# Mutating an antibody Fv against a bacterial GIY-YIG domain-containing protein

The starting design is an antibody Fv modelled against a helix and the neighbouring strands of a bacterial GIY-YIG domain-containing protein. Every structure and effect on binding here is a prediction model's estimate, and none is measured.

Target: MDKSAIKKAYKHTKQPMGVYRIRNSQNDKVFIGFATDLPARFNRHKAELKFGSHRNSELQGIWNSFGESAFEFEILDVLDHEKNTQASPVEELHVLAEMWFQKLKKTGDSIVYLKNG

Starting design: VH: EVQLQESGPSLVKPSQTLSLTCSVTGDSSTNQIWSWIRKFPGNKLEYMGYIYLSRITYYHPSLKSRISITRDTSKNQYYLQLNSVTTEDTATYYCASDLLEVWGAGTTVTVSS VL: DIVLTQSPATLSVTPGDSVSLSCRASQSVRKELHWYQQKSHESPRLLIKYASRLESGIPSRFSGSGSGTDFTLSINSVETEDFGMYFCQQEYNKQQTFGGGTKLEIK

Structure prediction before any mutation:
């Protein structure tokens, strides 16, 4: 086993970056966003919503009405940042999130893009 | 309205690279995702992958080490390259747009020595 | 990975019969489930998108229902041009898997 394979195994503990969806089974409202650290972003959303300080007032309102147990946080796609591109990871995440935003709009659900977080 | 047509060799030898072209005609200004699908003998369909806006690609995990999907916007063409083919790659290959609403006519490729 | 299981594998009917074809997903795909028809020597043709939306130009004898894991394609009064293969496909995740198909054939 070469050193490159060993290095990749050690880095597999690195947190995924990608595109995610926040959804409540009680209504048709869906929130989509992206993050360079998906688990940390989910934790931040939940913490802010529990505290009542979430910057998206619509999401905060629905959270307050239905509670945490009604919500589903789901990874939609993970960005493979090892591709040799000129764009930064954040720039590539934005492109990927836009693709998912357009795909999900076709379902007819009301989709909110969480551009700032 | 968009129309798609696949082109390329009908016979490829094992271990060679299969290269196919999808030519796009008509109004494709609203189409953003371009896909390749294949149908094996026995009617099994496999989604091979896509390219989005010449930037983001997705490849089926079983093909990831061998497949490349690329775009030439000046020619309005999309390409499939599948390396190191075996007889198990014998199939009819289709290109399709977005939600697989429009499909090409398909091109049958036989991998045989 | 999301597996789509179609049943029955073959359905033999007489023109004029009404039929239902089943597609079951190994996990919820919500409503992101599409149906295709493929006749011999033709490309697949989209019939139903998002479980129940009839594609433009498709006869109204076709309809779709279901959500989550269980989906049905219905053909009311089968016509001779309806014989062929029918596939379901999920778009819920990026793998976009297809079912194994149901062959609709003349009895």
């Amino acid at each position: 086993m070469d050193k490159s394979a060993i290095k990749k195994a050690y880095k597999h503990t690195k947190q995924p970056m990608g595109v995610y969806r926040i959804r409540n089974s009680q209504n048709d409202k869906v929130f989509i966003g992206f993050a360079t650290d998906l688990p940390a972003r989910f934790n931040r959303h939940k913490a802010e919503l529990k505290f009542g300080s979430h910057r998206n007032s619509e999401l905060q309102g629905i959270w307050n009405s239905f509670g945490e147990s009604a919500f589903e946080f789901e990874i939609l796609d993970v960005l493979d940042h090892e591709k040799n591109t000129q764009a930064s990871p954040v720039e590539e995440l934005h492109v990927l999130a836009e693709m998912w935003f357009q795909k999900l709009k076709k379902t007819g659900d009301s989709i909110v893009y969480l551009k700032n977080g | 309205e968009v129309q798609l047509q696949e082109s390329g060799p009908s016979l490829v030898k094992p271990s060679q690279t299969l290269s196919l072209t999808c030519s796009v005609t008509g109004d494709s200004s609203t189409n953003q995702i371009w896909s390749w699908i294949r149908k094996f003998p026995g009617n099994k369909l496999e989604y091979m992958g896509y390219i989005y806006l010449s930037r983001i690609t997705y490849y089926h995990p079983s093909l990831k080490s061998r497949i490349s999907i690329t775009r030439d916007t000046s020619k309005n063409q999309y390409y499939l390259q599948l390396n190191s083919v075996t007889t198990e790659d014998t199939a009819t290959y289709y290109c399709a747009s977005d939600l697989l609403e429009v499909w090409g006519a398909g091109t049958t490729v036989t991998v045989s020595s | 990975d999301i597996v789509l299981t179609q049943s029955p594998a073959t359905l033999s009917v007489t023109p004029g019969d009404s039929v239902s074809l089943s597609c079951r997903a190994s996990q919820s795909v919500r409503k992101e489930l599409h149906w295709y028809q493929q006749k011999s020597h033709e490309s697949p043709r989209l019939l139903i998108k998002y479980a129940s939306r009839l594609e433009s130009g498709i006869p109204s004898r076709f309809s779709g229902s279901g959500s989550g894991t269980d989906f049905t394609l219905s053909i009311n009064s089968v016509e001779t041009e309806d014989f062929g293969m029918y596939f379901c496909q999920q778009e819920y995740n990026k793998q976009q898997t297809f079912g194994g198909g149901t062959k609709l054939e003349i009895k």

Numbering runs sequentially along each chain, without an antibody scheme. Binder residues are marked heavy or light, and all others belong to the target.

Heavy Ile33, heavy Tyr50, heavy Tyr52 and heavy Ile56 cover a hydrophobic patch at Val95 and Met99. Further along that helix, light Glu91 pairs with Lys103, while light Tyr50 and light Arg53 meet Lys106 and Thr107. Toward the strands, light Arg30 reaches Glu72, light Tyr92 reaches Glu74, and light Lys94 reaches Asp77. Each mutant is made from and compared with the template, the best design so far.

Mutant 1. Could light E32W, light Y50F and light Y92N boost binding to the target? Prediction: No, they likely reduce it. Light Trp32 spreads over Lys103, Leu104 and Thr107, and light Phe50 keeps the tyrosine's packing. But the shorter light Asn92 lets go of Glu74, a loss that may outweigh the added surface. The template stays.

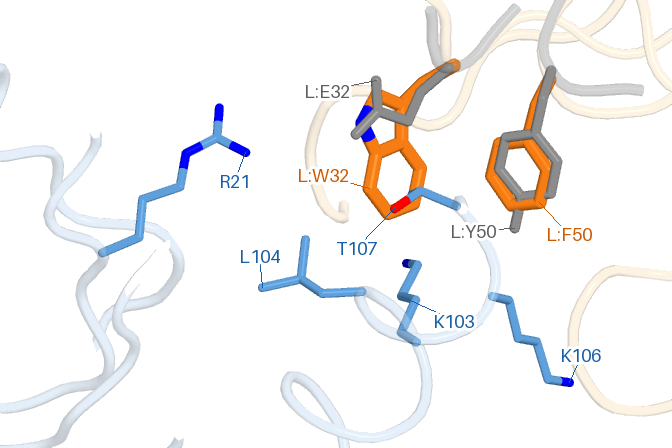
Light Y50F and light E32W near target Lys103, Lys106 and Thr107, with old side chains gray, new ones orange and target residues blue. Only one of the repeated predictions is pictured each time, with dashes for its possible hydrogen bonds; some don't hold up in repeat predictions, and the text doesn't count them.

Mutant 2. Do heavy Y50S, heavy D98N and light Y92R strengthen or weaken the complex? Prediction: They weaken it greatly. No reliable pose emerges, so there are no new contacts to read. Serine removes the heavy Tyr50 ring that lies on Met99, a plausible cost, though the three effects cannot be separated.

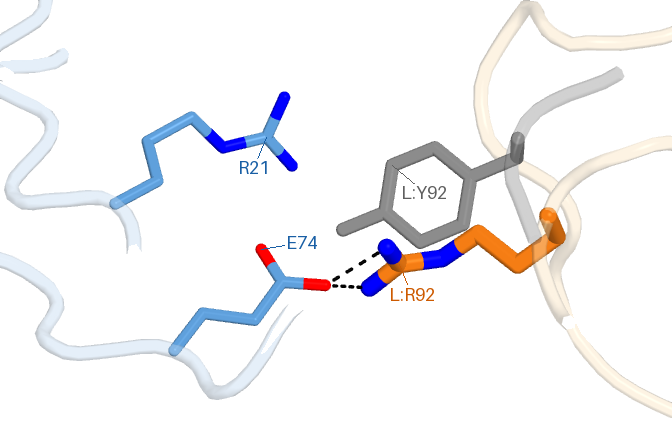
Light Y92R beside target Arg21 and Glu74.

Mutant 3. What does light R30H mean for target engagement? Prediction: Probably weaker engagement. Histidine stays against Arg23 and relieves the crowding of positive charge there and at Arg21, both of which now pair with light Glu32. However, the salt bridge to Glu72 becomes a hydrogen bond, and that may cost more than the relief gains.

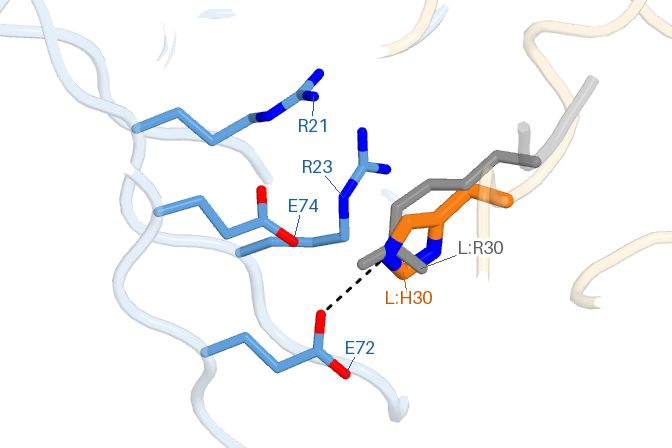
Light R30H among target Arg21, Arg23, Glu72 and Glu74.

Mutant 4. Could heavy R55I, light K31Y and light R53W raise affinity? Prediction: No, they likely lower it. Heavy Ile55 gains packing on Val95, but light Tyr31 gives up the lysine's bonds to Asp109 and Thr107. Light Trp53 rests on Thr107 without the arginine's hydrogen bonds to the backbone. This end of the helix seems to prefer polar, positive partners.

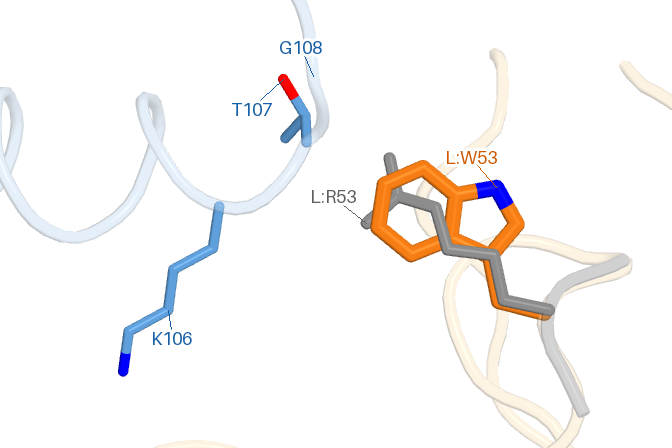
Light R53W beside target Lys106, Thr107 and Gly108.

Mutant 5. Does light Y92R alone strengthen or weaken the complex? Prediction: It weakens it. The tyrosine's hydrogen bond and packing at Glu74 give way to salt bridges with Glu72 and Glu74. The arginine also comes near the positive Arg21, and heavy Lys64 loses Asp80, which may together cancel the benefit in this template.

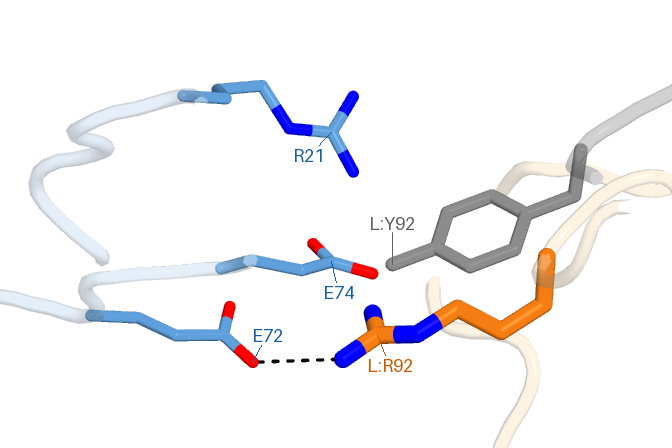
Light Y92R with target Arg21, Glu72 and Glu74.

Mutant 6. What happens to engagement with heavy I33V, heavy Y52S and heavy R55K? Prediction: Probably much weaker engagement. The model cannot place this Fv with confidence. Heavy Arg55 only grazes the target in the template, so the likelier cause is shrinking heavy Ile33 and heavy Tyr52, which between them cover Val95, Met99 and Lys103.

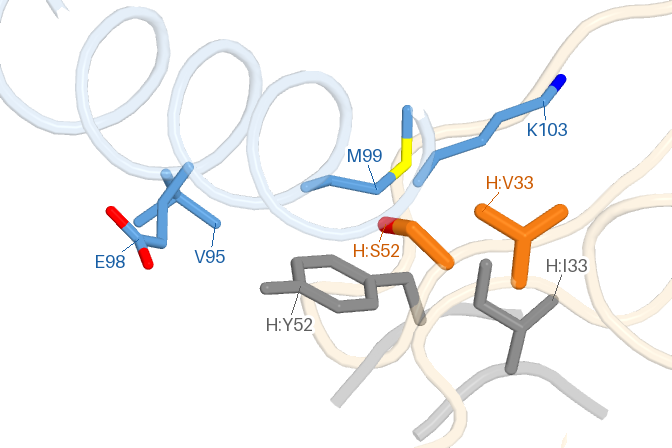
Heavy Y52S and heavy I33V near target Val95, Met99 and Lys103.

Mutant 7. Could heavy L99P boost binding? Prediction: Yes, it likely does. The leucine hardly reaches Lys106, whereas proline settles against it and may also stiffen CDR-H3 in a useful shape. Elsewhere, light Arg30 trades Glu72 for Asp109, and heavy Thr57 loses a hydrogen bond to Lys83. This mutant becomes the template.

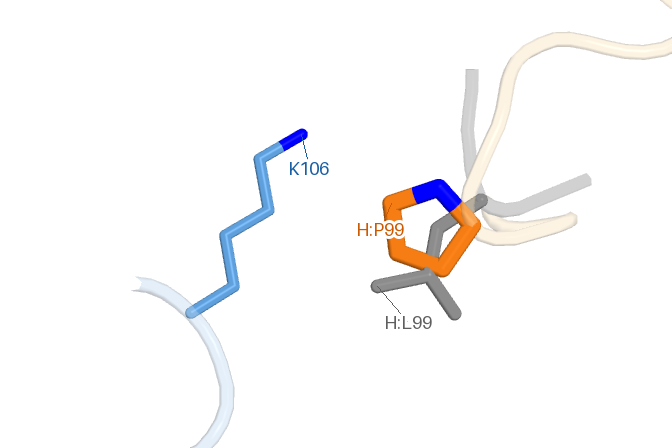
Heavy L99P beside target Lys106.

Mutant 8. Do heavy I56L, light R30H and light Y92R tighten or loosen the complex? Prediction: They loosen it. Heavy Leu56 adds contact with Leu96, and light Arg92 pairs with Glu72 and Glu74, again close to Arg21. Light His30 forfeits the Asp109 salt bridge, and heavy Pro99 leaves Lys106. The repulsion and losses may outweigh the gains.

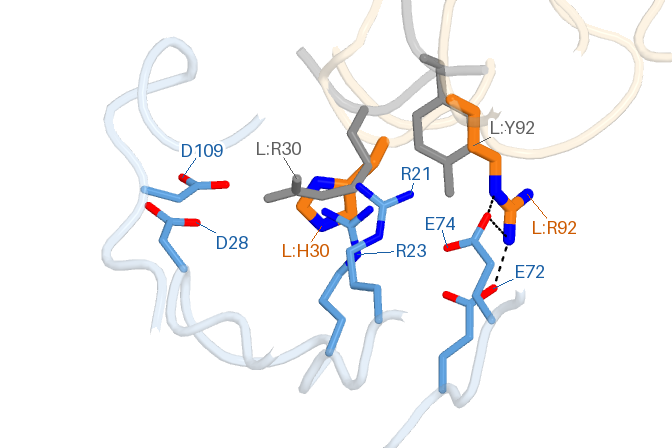
Light Y92R and light R30H among target Arg21, Arg23, Glu72, Glu74 and Asp109.

Mutant 9. How does light K94R affect engagement? Prediction: Probably weaker engagement. The local contacts do not explain it, since the residue keeps the Asp77 salt bridge and adds hydrogen bonds to the backbone of Leu76 and Val78. The cost may lie elsewhere: light Glu32 leaves Thr107 and sits near the negative Asp109, while heavy Pro99 loses Lys106.

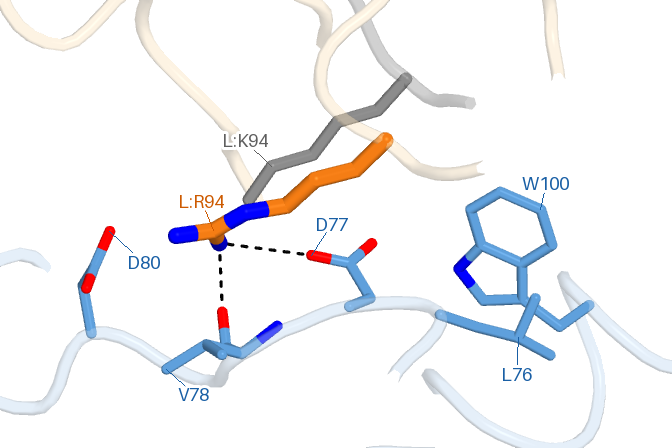
Light K94R alongside target Leu76, Asp77, Val78 and Asp80.

Mutant 10. Could light Y50S, light Y92T and light K94N improve binding? Prediction: No, they likely reduce it sharply. No dependable pose is found. In the template, these positions pack against Lys106 and Thr107, hydrogen-bond to Glu74 and pair with Asp77, respectively. Shortening all three presumably removes much of the light chain's hold.

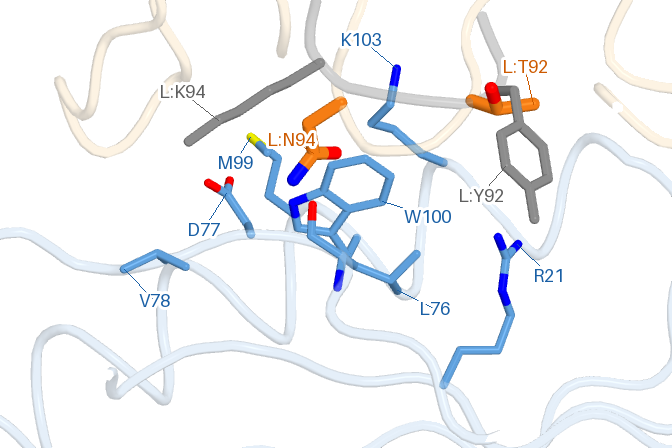
Light K94N and light Y92T, laid onto the template's pose, near target Arg21, Leu76 and Asp77.

Mutant 11. Do heavy Y50H, heavy D98E and light Y50P strengthen or weaken the complex? Prediction: They weaken it severely. The placement becomes uncertain. Two packing tyrosines disappear, one from Met99 and one from Lys106 and Thr107, and the acid paired with Lys103 grows longer. Proline might also distort CDR-L2, but no single cause is isolated.

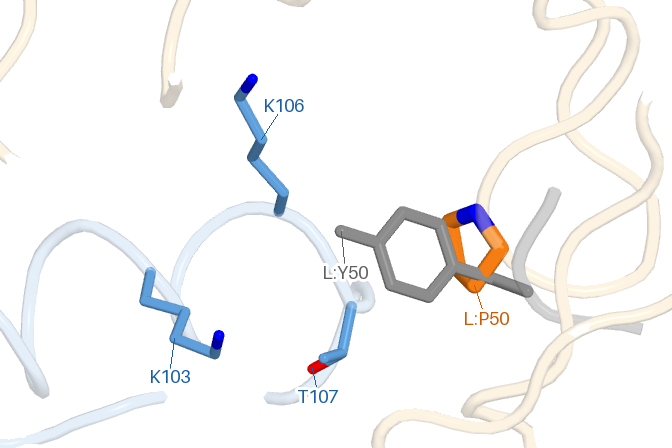
Light Y50P near target Lys103, Lys106 and Thr107.

Mutant 12. What follows for engagement from heavy I33L, heavy Y52R and heavy P99R? Prediction: Probably far weaker engagement. Without a trustworthy pose, we can reason only from the old contacts. One arginine replaces a ring on the hydrophobic Val95 and Met99, and the other replaces the proline beside the positive Lys106. Neither setting looks welcoming.

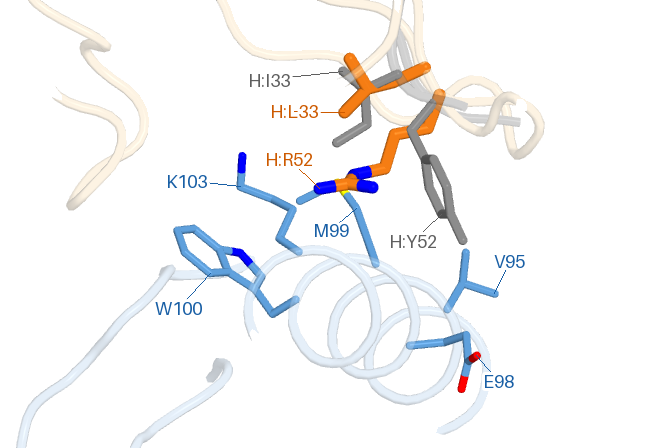
Heavy Y52R and heavy I33L, laid onto the template's pose, near target Val95, Met99 and Lys103.

Mutant 13. Could light Y92R boost binding now that the template carries heavy Pro99? Prediction: No, it likely reduces binding. The hydrogen bond to Glu74 becomes a salt bridge, but the new charge again lies near Arg21. That repulsion may be decisive here, even though the heavy chain gains bonds to Met99 and Lys106.

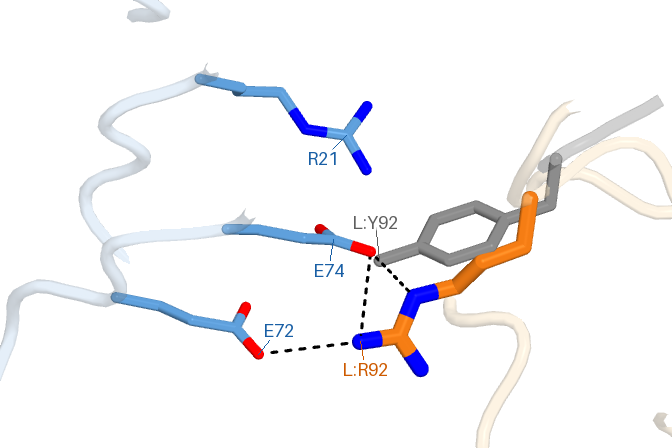
Light Y92R near target Arg21, Glu72 and Glu74.

Mutant 14. Does light R53L strengthen or weaken the complex? Prediction: It weakens it. Arginine donates hydrogen bonds to the backbone of Lys106 and Thr107, where the helix ends. Leucine's side chain has no donor and finds no lasting contact. Nothing else changes, so this is fairly clean evidence that those bonds matter.

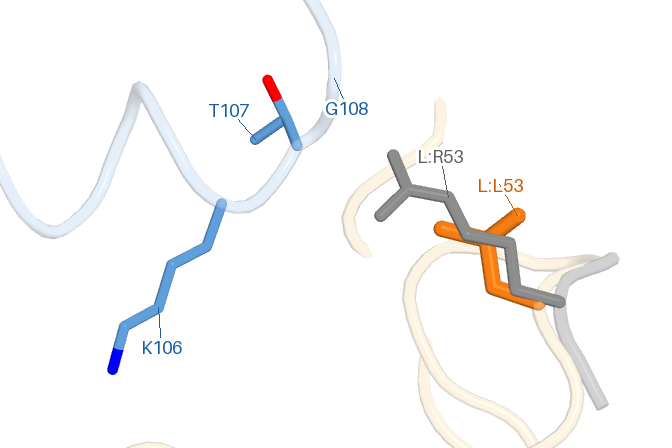
Light R53L beside target Lys106, Thr107 and Gly108.

Mutant 15. What do you expect for engagement from light R30H, light E32Y and light K94R? Prediction: Probably stronger engagement. Light His30 hydrogen-bonds to Arg23, light Tyr32 lies against Arg21 and Arg23, and light Arg94 pairs with both Asp77 and Asp80. Heavy Arg55 also gains a salt bridge to Glu92. Light R30H and light K94R each fare worse alone, so the tyrosine may supply the gain or enable the others, perhaps by removing the acid that approaches Asp109 in mutant 9. All three join the template.

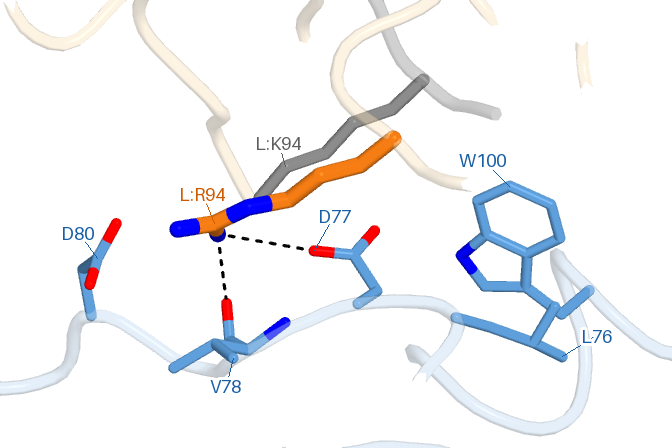
Light K94R with target Leu76, Asp77, Val78 and Asp80.

Mutant 16. Could heavy Y50M, light H30N and light Y32W raise affinity? Prediction: No, they likely lower it greatly. The model settles on no convincing pose. Methionine cannot reproduce the hydrogen bond that heavy Tyr50 now donates to Asp77, and the two light mutations may spoil the fit against Arg21 and Arg23.

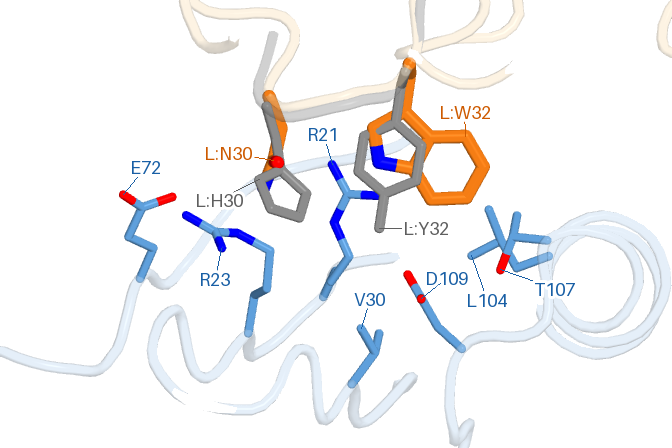
Light Y32W and light H30N near target Arg21, Arg23, Leu104 and Thr107.

Mutant 17. Do heavy Q32Y, light E91D and light Y92R strengthen or weaken the complex? Prediction: They strengthen it. Light Asp91 keeps the Lys103 salt bridge, and heavy Pro99 now touches Lys103 and Lys106. Light Arg92 pairs with Glu74 and retains the backbone hydrogen bond to Arg21 without the earlier charge crowding, possibly because its neighbours have changed. Heavy Tyr32 makes no consistent contact, so its role is unexplained. No one mutation can take the credit, and all three enter the template.

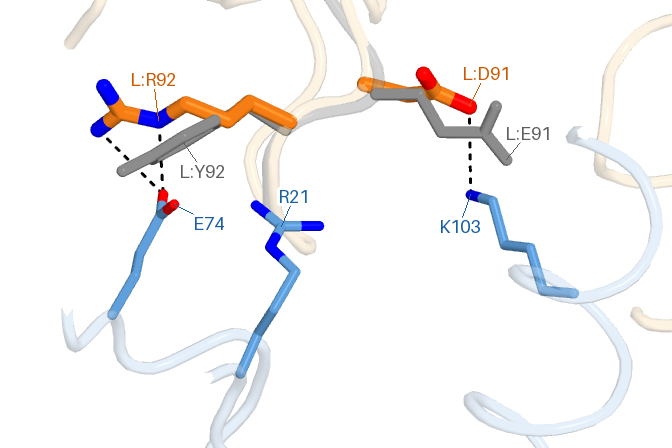
Light Y92R and light E91D with target Arg21, Glu74 and Lys103.

Mutant 18. What is the consequence of light H30R, light Y32F and light R94K for engagement? Prediction: Probably much weaker engagement. Light Phe32 adds packing on Leu104 and Thr107, but light Arg30 returns positive charge beside Arg21 and Arg23. Light Lys94 loses the salt bridges to Asp77 and Asp80 and the hold on Val78, while heavy-chain packing on Lys103 and Lys106 slips. These costs probably add up, and the template stays.

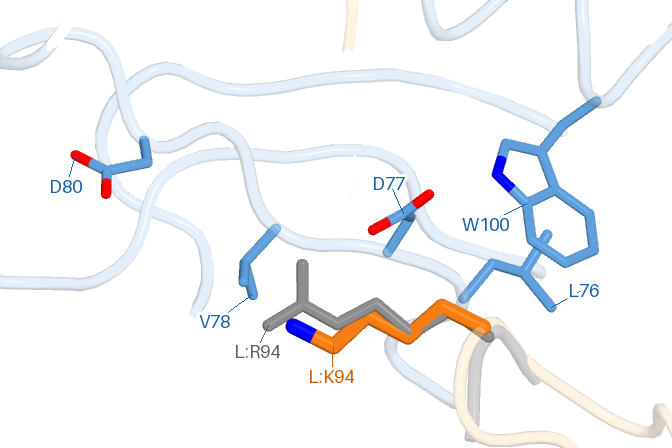
Light R94K alongside target Leu76, Asp77, Val78 and Asp80.

The best design is mutant 17, predicted to bind far better than the start. It carries heavy Q32Y and L99P, together with light R30H, E32Y, E91D, Y92R and K94R.

Final design: VH: EVQLQESGPSLVKPSQTLSLTCSVTGDSSTNYIWSWIRKFPGNKLEYMGYIYLSRITYYHPSLKSRISITRDTSKNQYYLQLNSVTTEDTATYYCASDPLEVWGAGTTVTVSS VL: DIVLTQSPATLSVTPGDSVSLSCRASQSVHKYLHWYQQKSHESPRLLIKYASRLESGIPSRFSGSGSGTDFTLSINSVETEDFGMYFCQQDRNRQQTFGGGTKLEIK

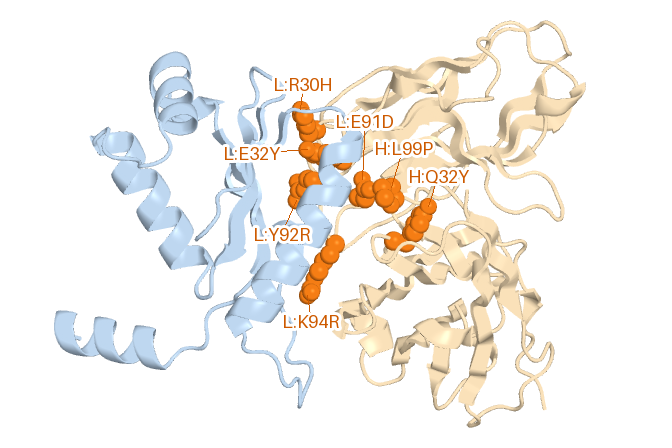
The whole final complex, with the target pale blue, the binder pale orange and side chains that differ from the start as orange spheres.

So what does this target want? Over Val95, Leu96 and Met99, the predictions favor aromatic and aliphatic cover from heavy Ile33, heavy Tyr50, heavy Tyr52 and heavy Ile56. At Lys103 they favor acids, supplied by heavy Asp98 and light Asp91. Around Lys106 and Thr107 they favor packing from heavy Pro99 and light Tyr50, with light Arg53 donating to the backbone and light Lys31 pairing with nearby Asp109.

On the strands, the favored combination sets the rings of light His30 and light Tyr32 against Arg23 and Arg21, light Arg92 against Glu74, and light Arg94 against Asp77 and Asp80. These are best kept as a set, since three of the four lower predicted binding when introduced alone into earlier templates.

The predictions argue against shrinking or charging the hydrophobic cover, replacing the donors at the helix end with hydrophobic side chains, and adding a salt bridge that also brings like charges together.